# Mutating an antibody against Gar1

The target is Gar1, an H/ACA RNA-protein complex protein from the Asgard group, possibly a single domain of it. The starting antibody Fv meets it across its N-terminus, neighbouring strands and loops, and a lysine-rich tail.

Target sequence: MKKLGKVVVITNKGDLLVRTSKPIRLNSRIVNQELKTVGKAVDIIGPVSAPYIVVNTRQAEATAKKDETLYLFRSEPRQKTSRGKKAISSKKKRTKK

Starting design: VH: DVQLKQSGPGLVQPSQSLSITCTVSGFSLTSYLMHWVRQSPGKGLEWLGVITYKGTTYYNAAFISRLTISKDNSKSQVFFKMNSLQANDTGIYYCGRHDLDKGDWYWGQGTSVTVSS VL: DIQMTQTTSSLSASLGDRVTISCRASQDIEDFLNWYQQKPDGTVKLLIYYADNLASGVPSRFSGSGSGTDYSLTISNLEQEDIATYFCQQDYALPLTFGGGTKLEIK

Here is the predicted structure of the unmutated complex.
């Protein structure tokens, strides 16, 4: 888990712009402090010394607010059938093709 | 100074419940993730679960049916309860503070648990 | 679940040596890799986070490296206090998973 940065802009289409000084891989999963998915990194824009990460929120399970701190973490979120507990798969395999 | 002090029983009979309290000082439970990890001779280190800033819990699927993690922020306490212990649950149980912003981890001293037959 | 493998379970070295402990993940974990030291008394301490960042208070003779699936912890100028078991751990996805450990002995 790694701190990404704060939401600077929420666009009219619902994308988030997050200022960061750290290189990240595109398609990285972006989460909030509750480890809920907020979106994924789809683009890097702006100057090389101070880029913005563009976070697409189409598959979000939580809404982000301006100035909220976001994190890089590949969580397998489990929508629980009971409140307060979340099952994590005990086994995860690569898809073979 | 950051401290995580663990309490709880050292000896548990089969099929009984284990309860451990992690009492913290030097920080607020509202600002950190609190994890539980155990170490056993047969399986090494296993992550058991986490409780978040606001009390959302995530559990290892192998333990979710018998494990409950909770906390009381005002008392600076994190609670671990696991039911239906068996001999292979023998090991050392740790609480851990995870700073999501800095990436730091601090571990409790561990609670040695023996499940006697 | 992401499997973490430390193929060397035990390692013996002399004081002043440089040792390298290896860890492999079953998939790309994008540098989400921590290293822990467990002393013989059971005390656990973070050494390295995010593959190569030195944790607070950890001597600079410890360093981390690697990417993708392959990661290493290096201890230069080995000291008596470095007698411990060293674990890698991924925090890329839940459940968090650990390597089997590498026990370091001085002799």
């Amino acid at each position: 888990m790694k701190k990404l940065g704060k939401v600077v802009v929420i666009t009219n289409k619902g994308d988030l712009l997050v200022r960061t000084s750290k290189p990240i891989r595109l398609n990285s999963r972006i989460v909030n402090q509750e480890l809920k998915t907020v979106g994924k990194a789809v683009d890097i824009i702006g100057p090389v010394s101070a880029p913005y990460i563009v976070v697409n929120t189409r598959q979000a399970e939580a809404t982000a607010k301006k100035d909220e701190t976001l994190y890089l973490f590949r969580s397998e979120p489990r929508q629980k059938t009971s409140r307060g507990k979340k099952a994590i798969s005990s086994k995860k395999k690569r898809t073979k093709k | 100074d950051v401290q995580l002090k663990q309490s709880g029983p050292g000896l548990v009979q089969p099929s009984q419940s284990l309860s451990i309290t992690c009492t913290v000082s030097g920080f607020s439970l509202t600002s950190y993730l609190m994890h539980w990890v155990r170490q056993s001779p047969g399986k090494g280190l296993e992550w058991l679960g986490v409780i978040t800033y606001k009390g959302t819990t995530y559990y290892n699927a192998a333990f979710i049916s018998r494990l409950t993690i909770s906390k009381d922020n005002s008392k600076s306490q994190v609670f671990f309860k696991m039911n239906s212990l068996q001999a292979n649950d023998t090991g050392i149980y740790y609480c851990g503070r995870h700073d999501l912003d800095k990436g730091d981890w601090y571990w409790g001293q561990g609670t040695s648990v023996t499940v006697s037959s | 679940d992401i499997q973490m493998t430390q193929t060397t379970s035990s390692l013996s070295a002399s004081l002043g040596d440089r040792v390298t402990i290896s860890c492999r993940a079953s998939q790309d974990i994008e540098d989400f890799l921590n290293w822990y030291q467990q002393k013989p008394d059971g005390t656990v301490k973070l050494l390295i986070y995010y593959a190569d960042n030195l944790a607070s208070g950890v001597p600079s003779r410890f360093s981390g490296s690697g990417s993708g699936t392959d990661y290493s912890l290096t201890i230069s100028n080995l000291e008596q206090e470095d007698i411990a078991t060293y674990f890698c751990q991924q925090d890329y996805a839940l459940p968090l998973t650990f390597g089997g450990g590498t026990k370091l002995e001085i002799k």

Numbering is sequential along each chain, and residues without a heavy-chain or light-chain label belong to Gar1. All structures and binding effects here are predictions, not experimental findings.

## Mutant 1: heavy-chain H98N + L100G + light-chain E30M

Heavy-chain His98 and Leu100 rest against Met1, the leucine also reaching Tyr71, while light-chain Glu30 touches Arg25. These mutations are predicted to weaken binding greatly. No reliable pose emerges, possibly because glycine strips away the cover over Met1 and Tyr71.

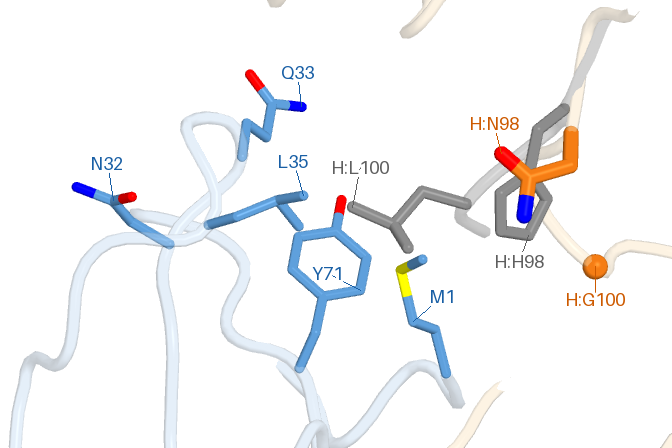
Heavy-chain L100G + H98N on the earlier pose, with old side chains gray, new ones orange, and target residues, including Met1 and Tyr71, blue. Dashes in these pictures mark polar contacts in a single prediction; some don't hold up in repeat predictions, and the text doesn't count them.

## Mutant 2: heavy-chain T52A

Heavy-chain Thr52, in CDR-H2, touches and hydrogen-bonds to Glu34. Predicted affinity improves, making this the best design so far. Alanine gives up the bond, but the pose shifts and the backbones of heavy-chain Tyr53 and Thr56 now bond to Glu34. The smaller side chain may let the loop settle around the carboxylate.

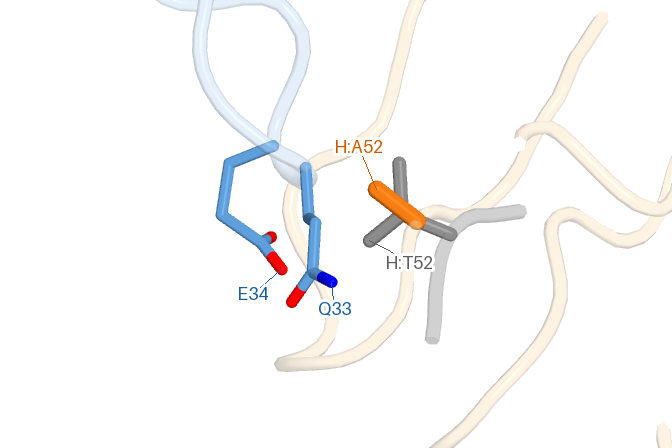
Heavy-chain T52A beside Gln33 and Glu34.

## Mutant 3: heavy-chain T56R + L100I + light-chain Y92L

Heavy-chain Thr56 bonds to Glu34 and touches Lys36, heavy-chain Leu100 covers Met1 and Tyr71, and light-chain Tyr92 lies against Arg74. According to the model, this combination likely diminishes binding sharply. The arginine loses threonine's side-chain bond and sits near Lys36, so repulsion between positive charges is a plausible cause.

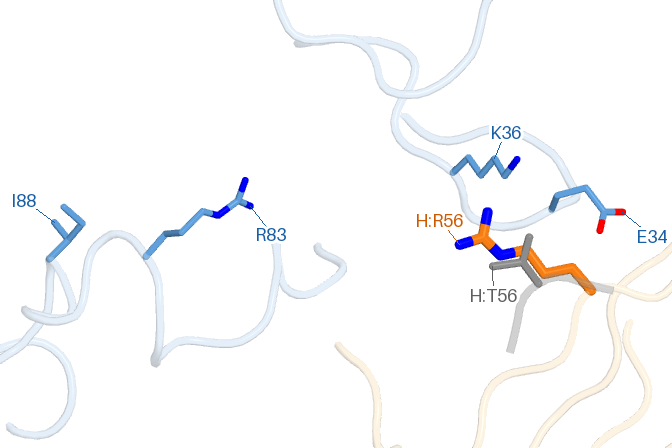
Heavy-chain T56R near Glu34 and Lys36.

## Mutant 4: heavy-chain Y53K + L100I + light-chain E30A + Y92L

Heavy-chain Tyr53 touches Gln33, and heavy-chain Leu100 meets Met1 and Tyr71. Light-chain Glu30 forms salt bridges with Arg25 and Arg74, and light-chain Tyr92 leans on Arg74. This mutant may well bind more tightly than mutant 2 in the model, and becomes the best design so far.

The salt bridges go, but the isoleucine also reaches Gln33. In the shifted pose, light-chain Ala93 touches Arg74, light-chain Leu92 and Leu94 bond to its backbone, and light-chain Leu96 meets Phe73. A closer CDR-L3 fit may explain the gain, though no single mutation can be credited.

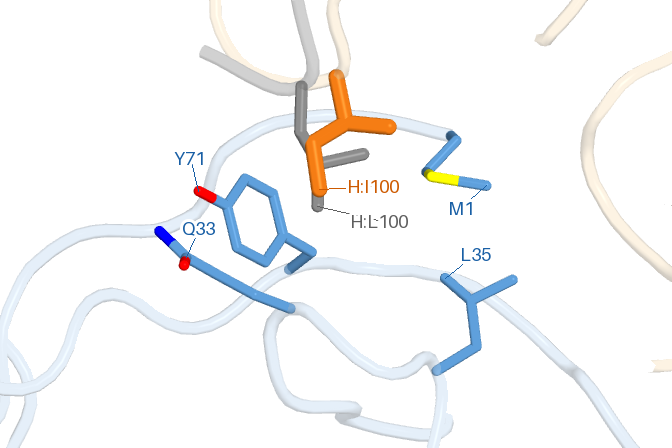
Heavy-chain L100I among Met1, Gln33, Leu35 and Tyr71.

## Mutant 5: heavy-chain Y59N + light-chain L92R + A93R + L96F

Heavy-chain Tyr59 touches Lys97, light-chain Leu92 and Ala93 engage Arg74, and light-chain Leu96 meets Phe73. The mutations appear to impair modelled binding severely. The pose is uncertain, but new arginines beside Arg74 would plausibly repel it.

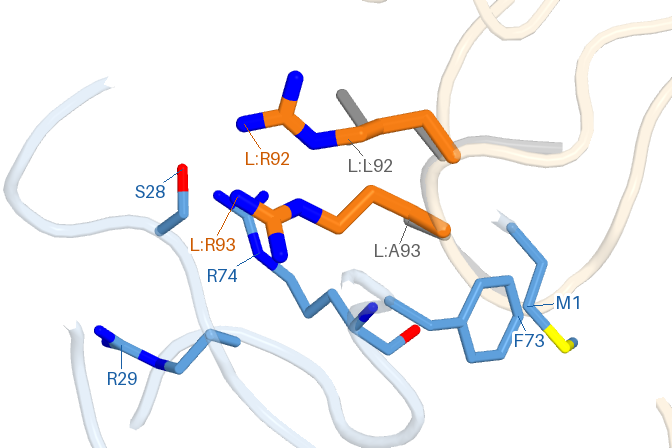
Light-chain L92R + A93R on the earlier pose, near Phe73 and Arg74.

## Mutant 6: heavy-chain G55D + Y59F + I100V + light-chain A93S

Heavy-chain Gly55 grazes Glu34, heavy-chain Tyr59 touches Lys97, and heavy-chain Ile100 spans Met1, Gln33 and Tyr71. Light-chain Ala93 meets Arg74. Carrying these mutations, the antibody is predicted to bind far worse than mutant 4. It cannot be placed reliably, and an aspartate near the acidic Glu34 is one suspect.

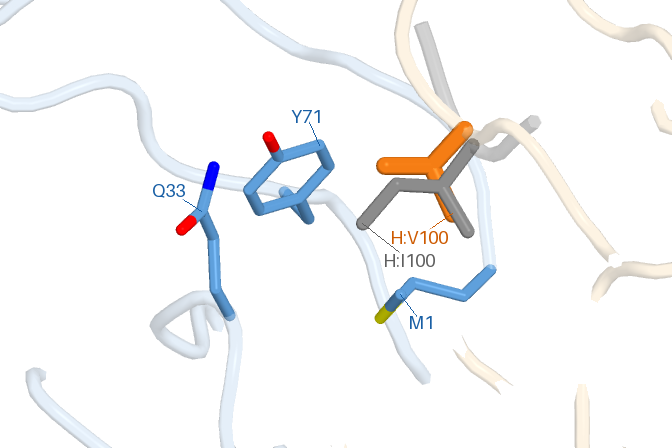
Heavy-chain I100V with Met1, Gln33 and Tyr71.

## Mutant 7: heavy-chain A52V + light-chain D28E + Y50I + D91L

Heavy-chain Ala52 touches Glu34, while light-chain Asp28, Tyr50 and Asp91 make polar contacts with Arg25, Lys2 and the Met1 backbone, respectively. This set greatly weakens computed binding. No dependable structure results, perhaps because isoleucine and leucine cannot supply the side-chain hydrogen bonds to the N-terminus.

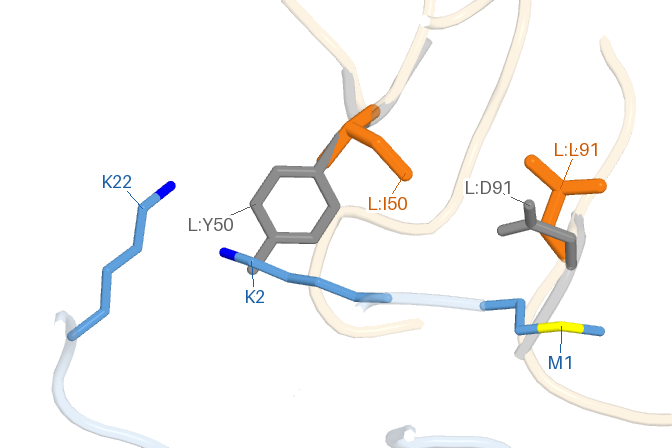
Light-chain D91L + Y50I on the earlier pose, beside Met1 and Lys2.

## Mutant 8: heavy-chain D101V + light-chain A30E + L92F

Heavy-chain Asp101 touches Lys3 and bonds to Tyr71, light-chain Ala30 meets Arg25, and light-chain Leu92 pairs with the Arg74 backbone. Predicted affinity worsens steeply. The new contacts are unresolved, though valine's inability to hydrogen-bond with Tyr71 may contribute.

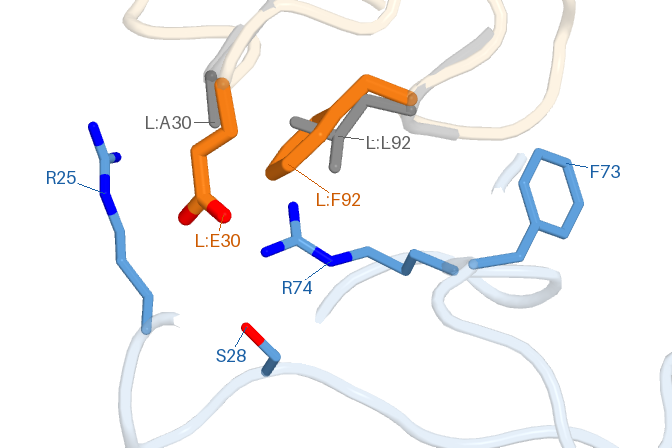
Light-chain L92F + A30E on the earlier pose, near Arg25 and Arg74.

## Mutant 9: heavy-chain K54N

Heavy-chain Lys54 lies against Glu34 and bonds to it through the backbone. From what the model says, K54N likely diminishes binding greatly. There is no trustworthy pose, but this lone mutation suggests that lysine's length or positive charge matters beside the glutamate.

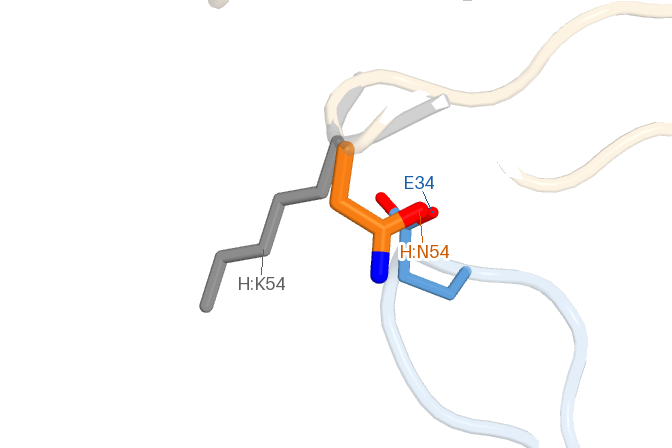
Heavy-chain K54N on the earlier pose, beside Glu34.

## Mutant 10: heavy-chain A52T + K53L + light-chain A30E

Heavy-chain Ala52 and Lys53 touch Glu34 and Gln33, respectively, and light-chain Ala30 touches Arg25. As modelled, this mutant may well bind far less tightly than the best design so far. The threonine bonds to Glu34 and the glutamate pairs with Arg74, yet the pose shifts. Heavy-chain Leu33 leaves Leu35, and heavy-chain Thr56 loses packing and its backbone bond with Glu34. These losses, or the missing lysine charge, may outweigh the gains.

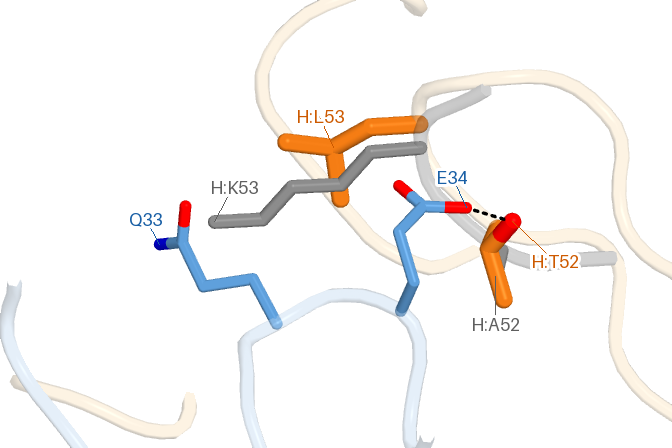
Heavy-chain K53L + A52T near Gln33 and Glu34, with the old binder laid onto the new pose.

## Mutant 11: heavy-chain K54T + Y59F + light-chain D28N + D91L

Heavy-chain Lys54 and Tyr59 meet Glu34 and Lys97, respectively. Light-chain Asp28 pairs with Arg25, and light-chain Asp91 bonds to Met1. The combination is expected to weaken binding greatly. The model finds no convincing arrangement, plausibly because charges suited to Glu34, Arg25 and the N-terminus disappear together.

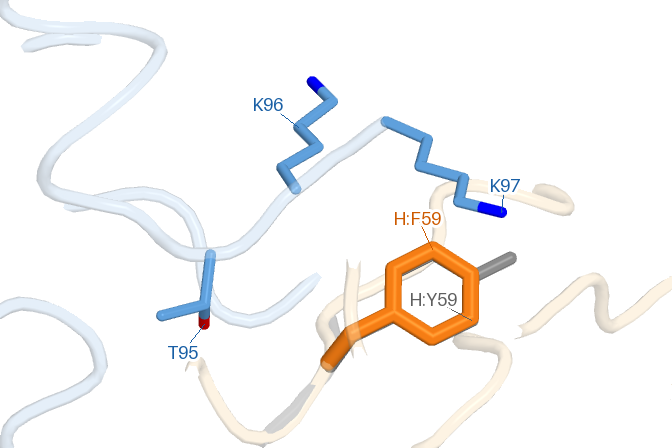
Heavy-chain Y59F on the earlier pose, near Thr95, Lys96 and Lys97.

## Mutant 12: heavy-chain T56R

Heavy-chain Thr56 bonds to Glu34 through both backbone and hydroxyl. With this mutation alone, computed affinity falls sharply. Although the pose is unreliable, the result fits the reading of mutant 3: arginine removes a useful hydroxyl and probably brings positive charge near Lys36.

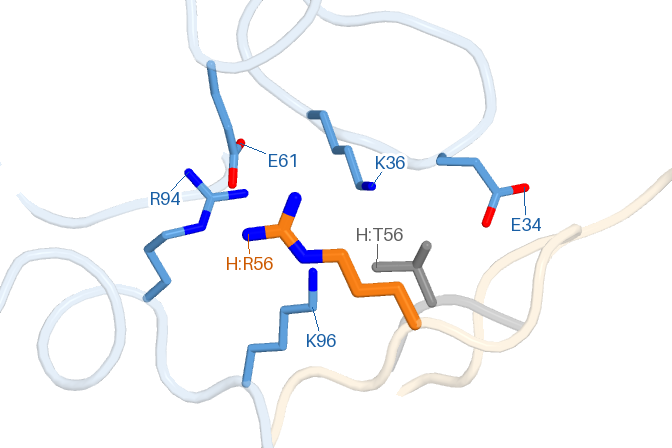
Heavy-chain T56R on the earlier pose, near Glu34 and Lys36.

## Mutant 13: heavy-chain L33T + K53I + light-chain L94F

Heavy-chain Leu33 touches Met1 and Leu35, heavy-chain Lys53 meets Gln33 and Glu34, and light-chain Leu94 runs along Phe73 to Ser75. The model indicates that binding likely drops a long way. Without a firm pose, lost hydrophobic contact and crowding by phenylalanine remain guesses.

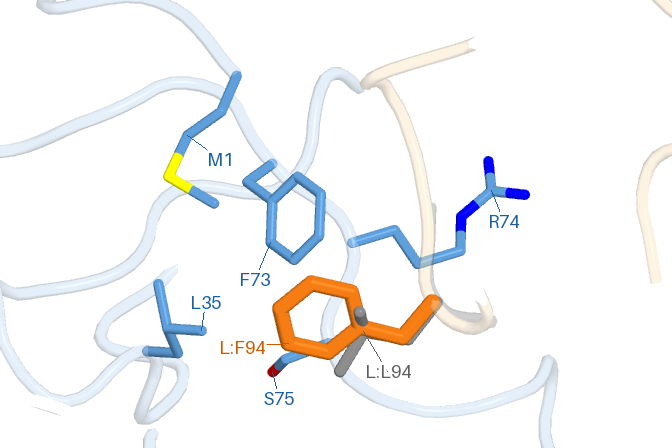
Light-chain L94F on the earlier pose, beside Phe73, Arg74 and Ser75.

## Mutant 14: heavy-chain I100W

Heavy-chain Ile100, in CDR-H3, nestles among Met1, Gln33 and Tyr71. Taken alone, I100W may well leave predicted binding far weaker than in mutant 4. No clear placement is found, and the indole ring is probably too bulky for this space.

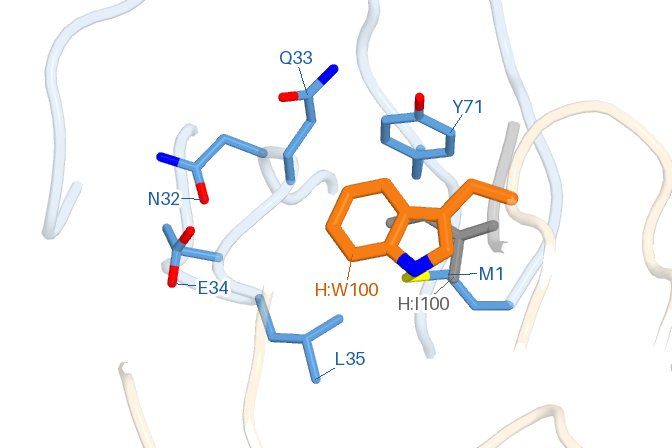
Heavy-chain I100W among Met1, Gln33, Leu35 and Tyr71.

## Mutant 15: light-chain D28Y + D91E + L92R

Light-chain Asp28 forms a salt bridge with Arg25, while light-chain Asp91 and Leu92 bond to the backbones of Met1 and Arg74, respectively. These mutations appear to impair computed binding heavily. Glutamate preserves the Met1 bonds, but tyrosine loses the salt bridge, and arginine only brushes Phe73 to Ser75, without the backbone bond. Either loss could be responsible.

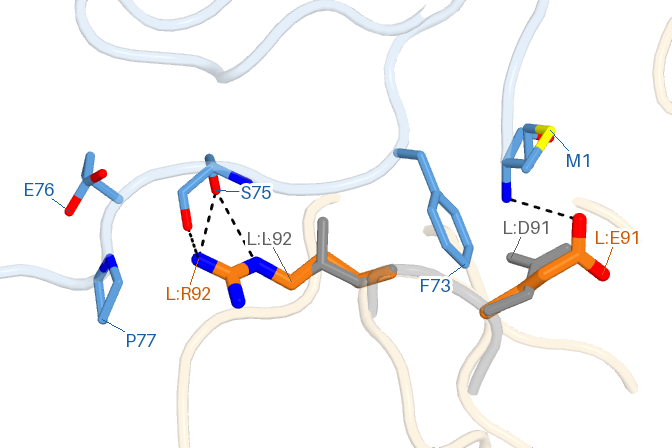
Light-chain L92R + D91E near Met1, Phe73 and Ser75.

## Mutant 16: heavy-chain L33M + light-chain F32I + D91I

Heavy-chain Leu33 touches Met1 and Leu35, light-chain Phe32 covers Met1, Lys2 and Leu72, and light-chain Asp91 holds Met1. Carrying these mutations, the antibody is predicted to bind worse than the best design so far. None of the new side chains rests against Met1, and the aspartate's side-chain bond is gone, suggesting a looser grip on the N-terminus.

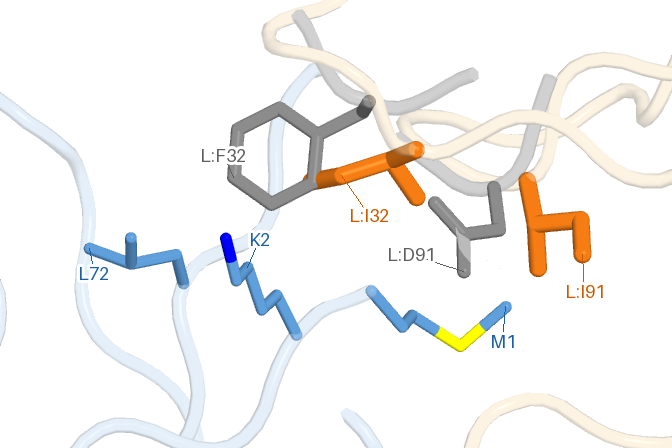
Light-chain F32I + D91I with Met1, Lys2 and Leu72.

## Mutant 17: heavy-chain A52T + W105R + light-chain F32I

Heavy-chain Ala52 touches Glu34, heavy-chain Trp105 has no consistent target contact, and light-chain Phe32 covers Met1, Lys2 and Leu72. The set strengthens predicted binding and becomes the best design so far.

In a shifted pose, the threonine bonds to Glu34 and reaches Leu35, the arginine lies against Lys97, and the isoleucine keeps phenylalanine's partners. Heavy-chain Lys53 gains a hydrogen bond to Gln33 and light-chain Tyr50 one to the Met1 backbone, while the backbone bonds gained in mutant 2 disappear. The benefit may come from the overall fit, since A52T and F32I each also occur in a mutant that fares worse.

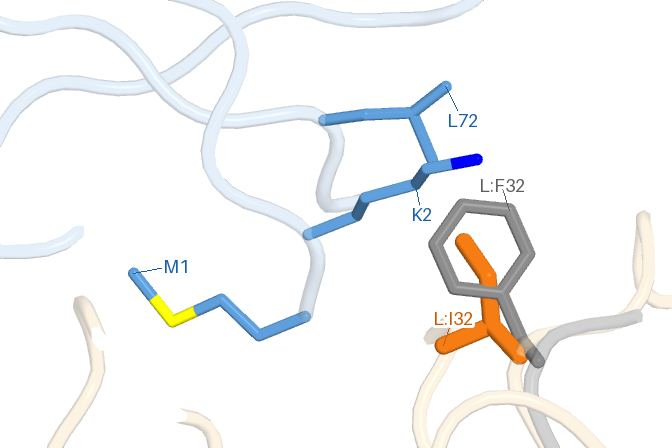
Light-chain F32I beside Met1, Lys2 and Leu72.

## Mutant 18: heavy-chain R105P + light-chain L92F + A93S + L96G

Heavy-chain Arg105 touches Lys97, light-chain Leu92 and Ala93 engage Arg74, and light-chain Leu96 meets Phe73 and Thr95. Predicted affinity is far worse than for mutant 17. The pose is undetermined, but glycine would remove hydrophobic packing, and proline may distort CDR-H3.

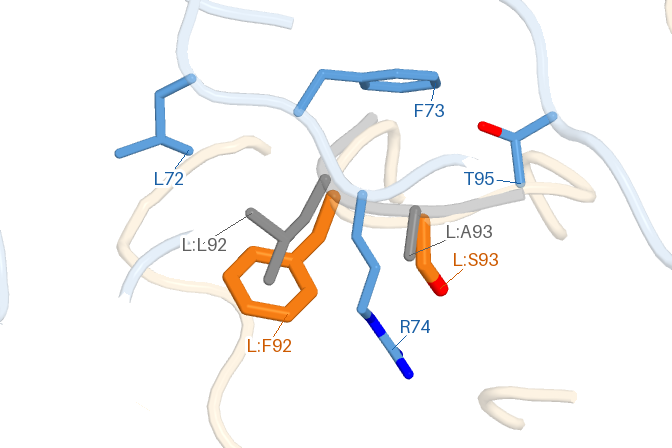
Light-chain L92F + A93S on the earlier pose, near Phe73 and Arg74.

## What Gar1 wants from a binder

Mutant 17 is the overall best and is predicted to bind far better than the starting design. It carries heavy-chain Y53K + L100I + W105R and light-chain E30A + F32I + Y92L, with heavy-chain Thr52 restored.

Final design: VH: DVQLKQSGPGLVQPSQSLSITCTVSGFSLTSYLMHWVRQSPGKGLEWLGVITKKGTTYYNAAFISRLTISKDNSKSQVFFKMNSLQANDTGIYYCGRHDIDKGDRYWGQGTSVTVSS VL: DIQMTQTTSSLSASLGDRVTISCRASQDIADILNWYQQKPDGTVKLLIYYADNLASGVPSRFSGSGSGTDYSLTISNLEQEDIATYFCQQDLALPLTFGGGTKLEIK

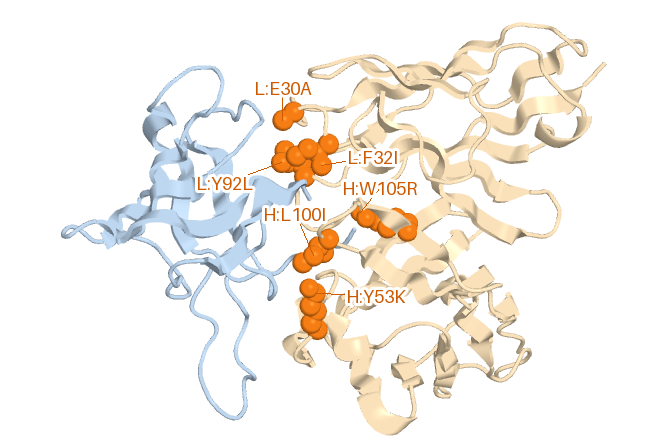
The final complex, with Gar1 pale blue, the antibody pale orange, and side chains that differ from the start as orange spheres.

The predictions favor enclosing Gar1's N-terminus with medium-sized hydrophobic side chains, such as heavy-chain Ile100 and light-chain Ile32. Light-chain Asp91 and Tyr50 supply hydrogen bonds to the Met1 backbone, and heavy-chain Asp101 bonds to nearby Tyr71.

Around Gln33 and Glu34, they favor lysines at heavy-chain positions 53 and 54, threonine at heavy-chain 56, and a small residue at heavy-chain 52, either alanine or threonine depending on context. Along Phe73 to Ser75, they favor aliphatic residues at light-chain 92, 93, 94 and 96, with the loop's backbone bonded to Arg74. Light-chain Asp28 provides an acidic partner for Arg25.

The clearest things to avoid, each tested alone, are heavy-chain K54N, T56R and I100W. Combined mutations also argue, less directly, against arginines facing Arg74 and hydrophobic replacements for light-chain Asp91.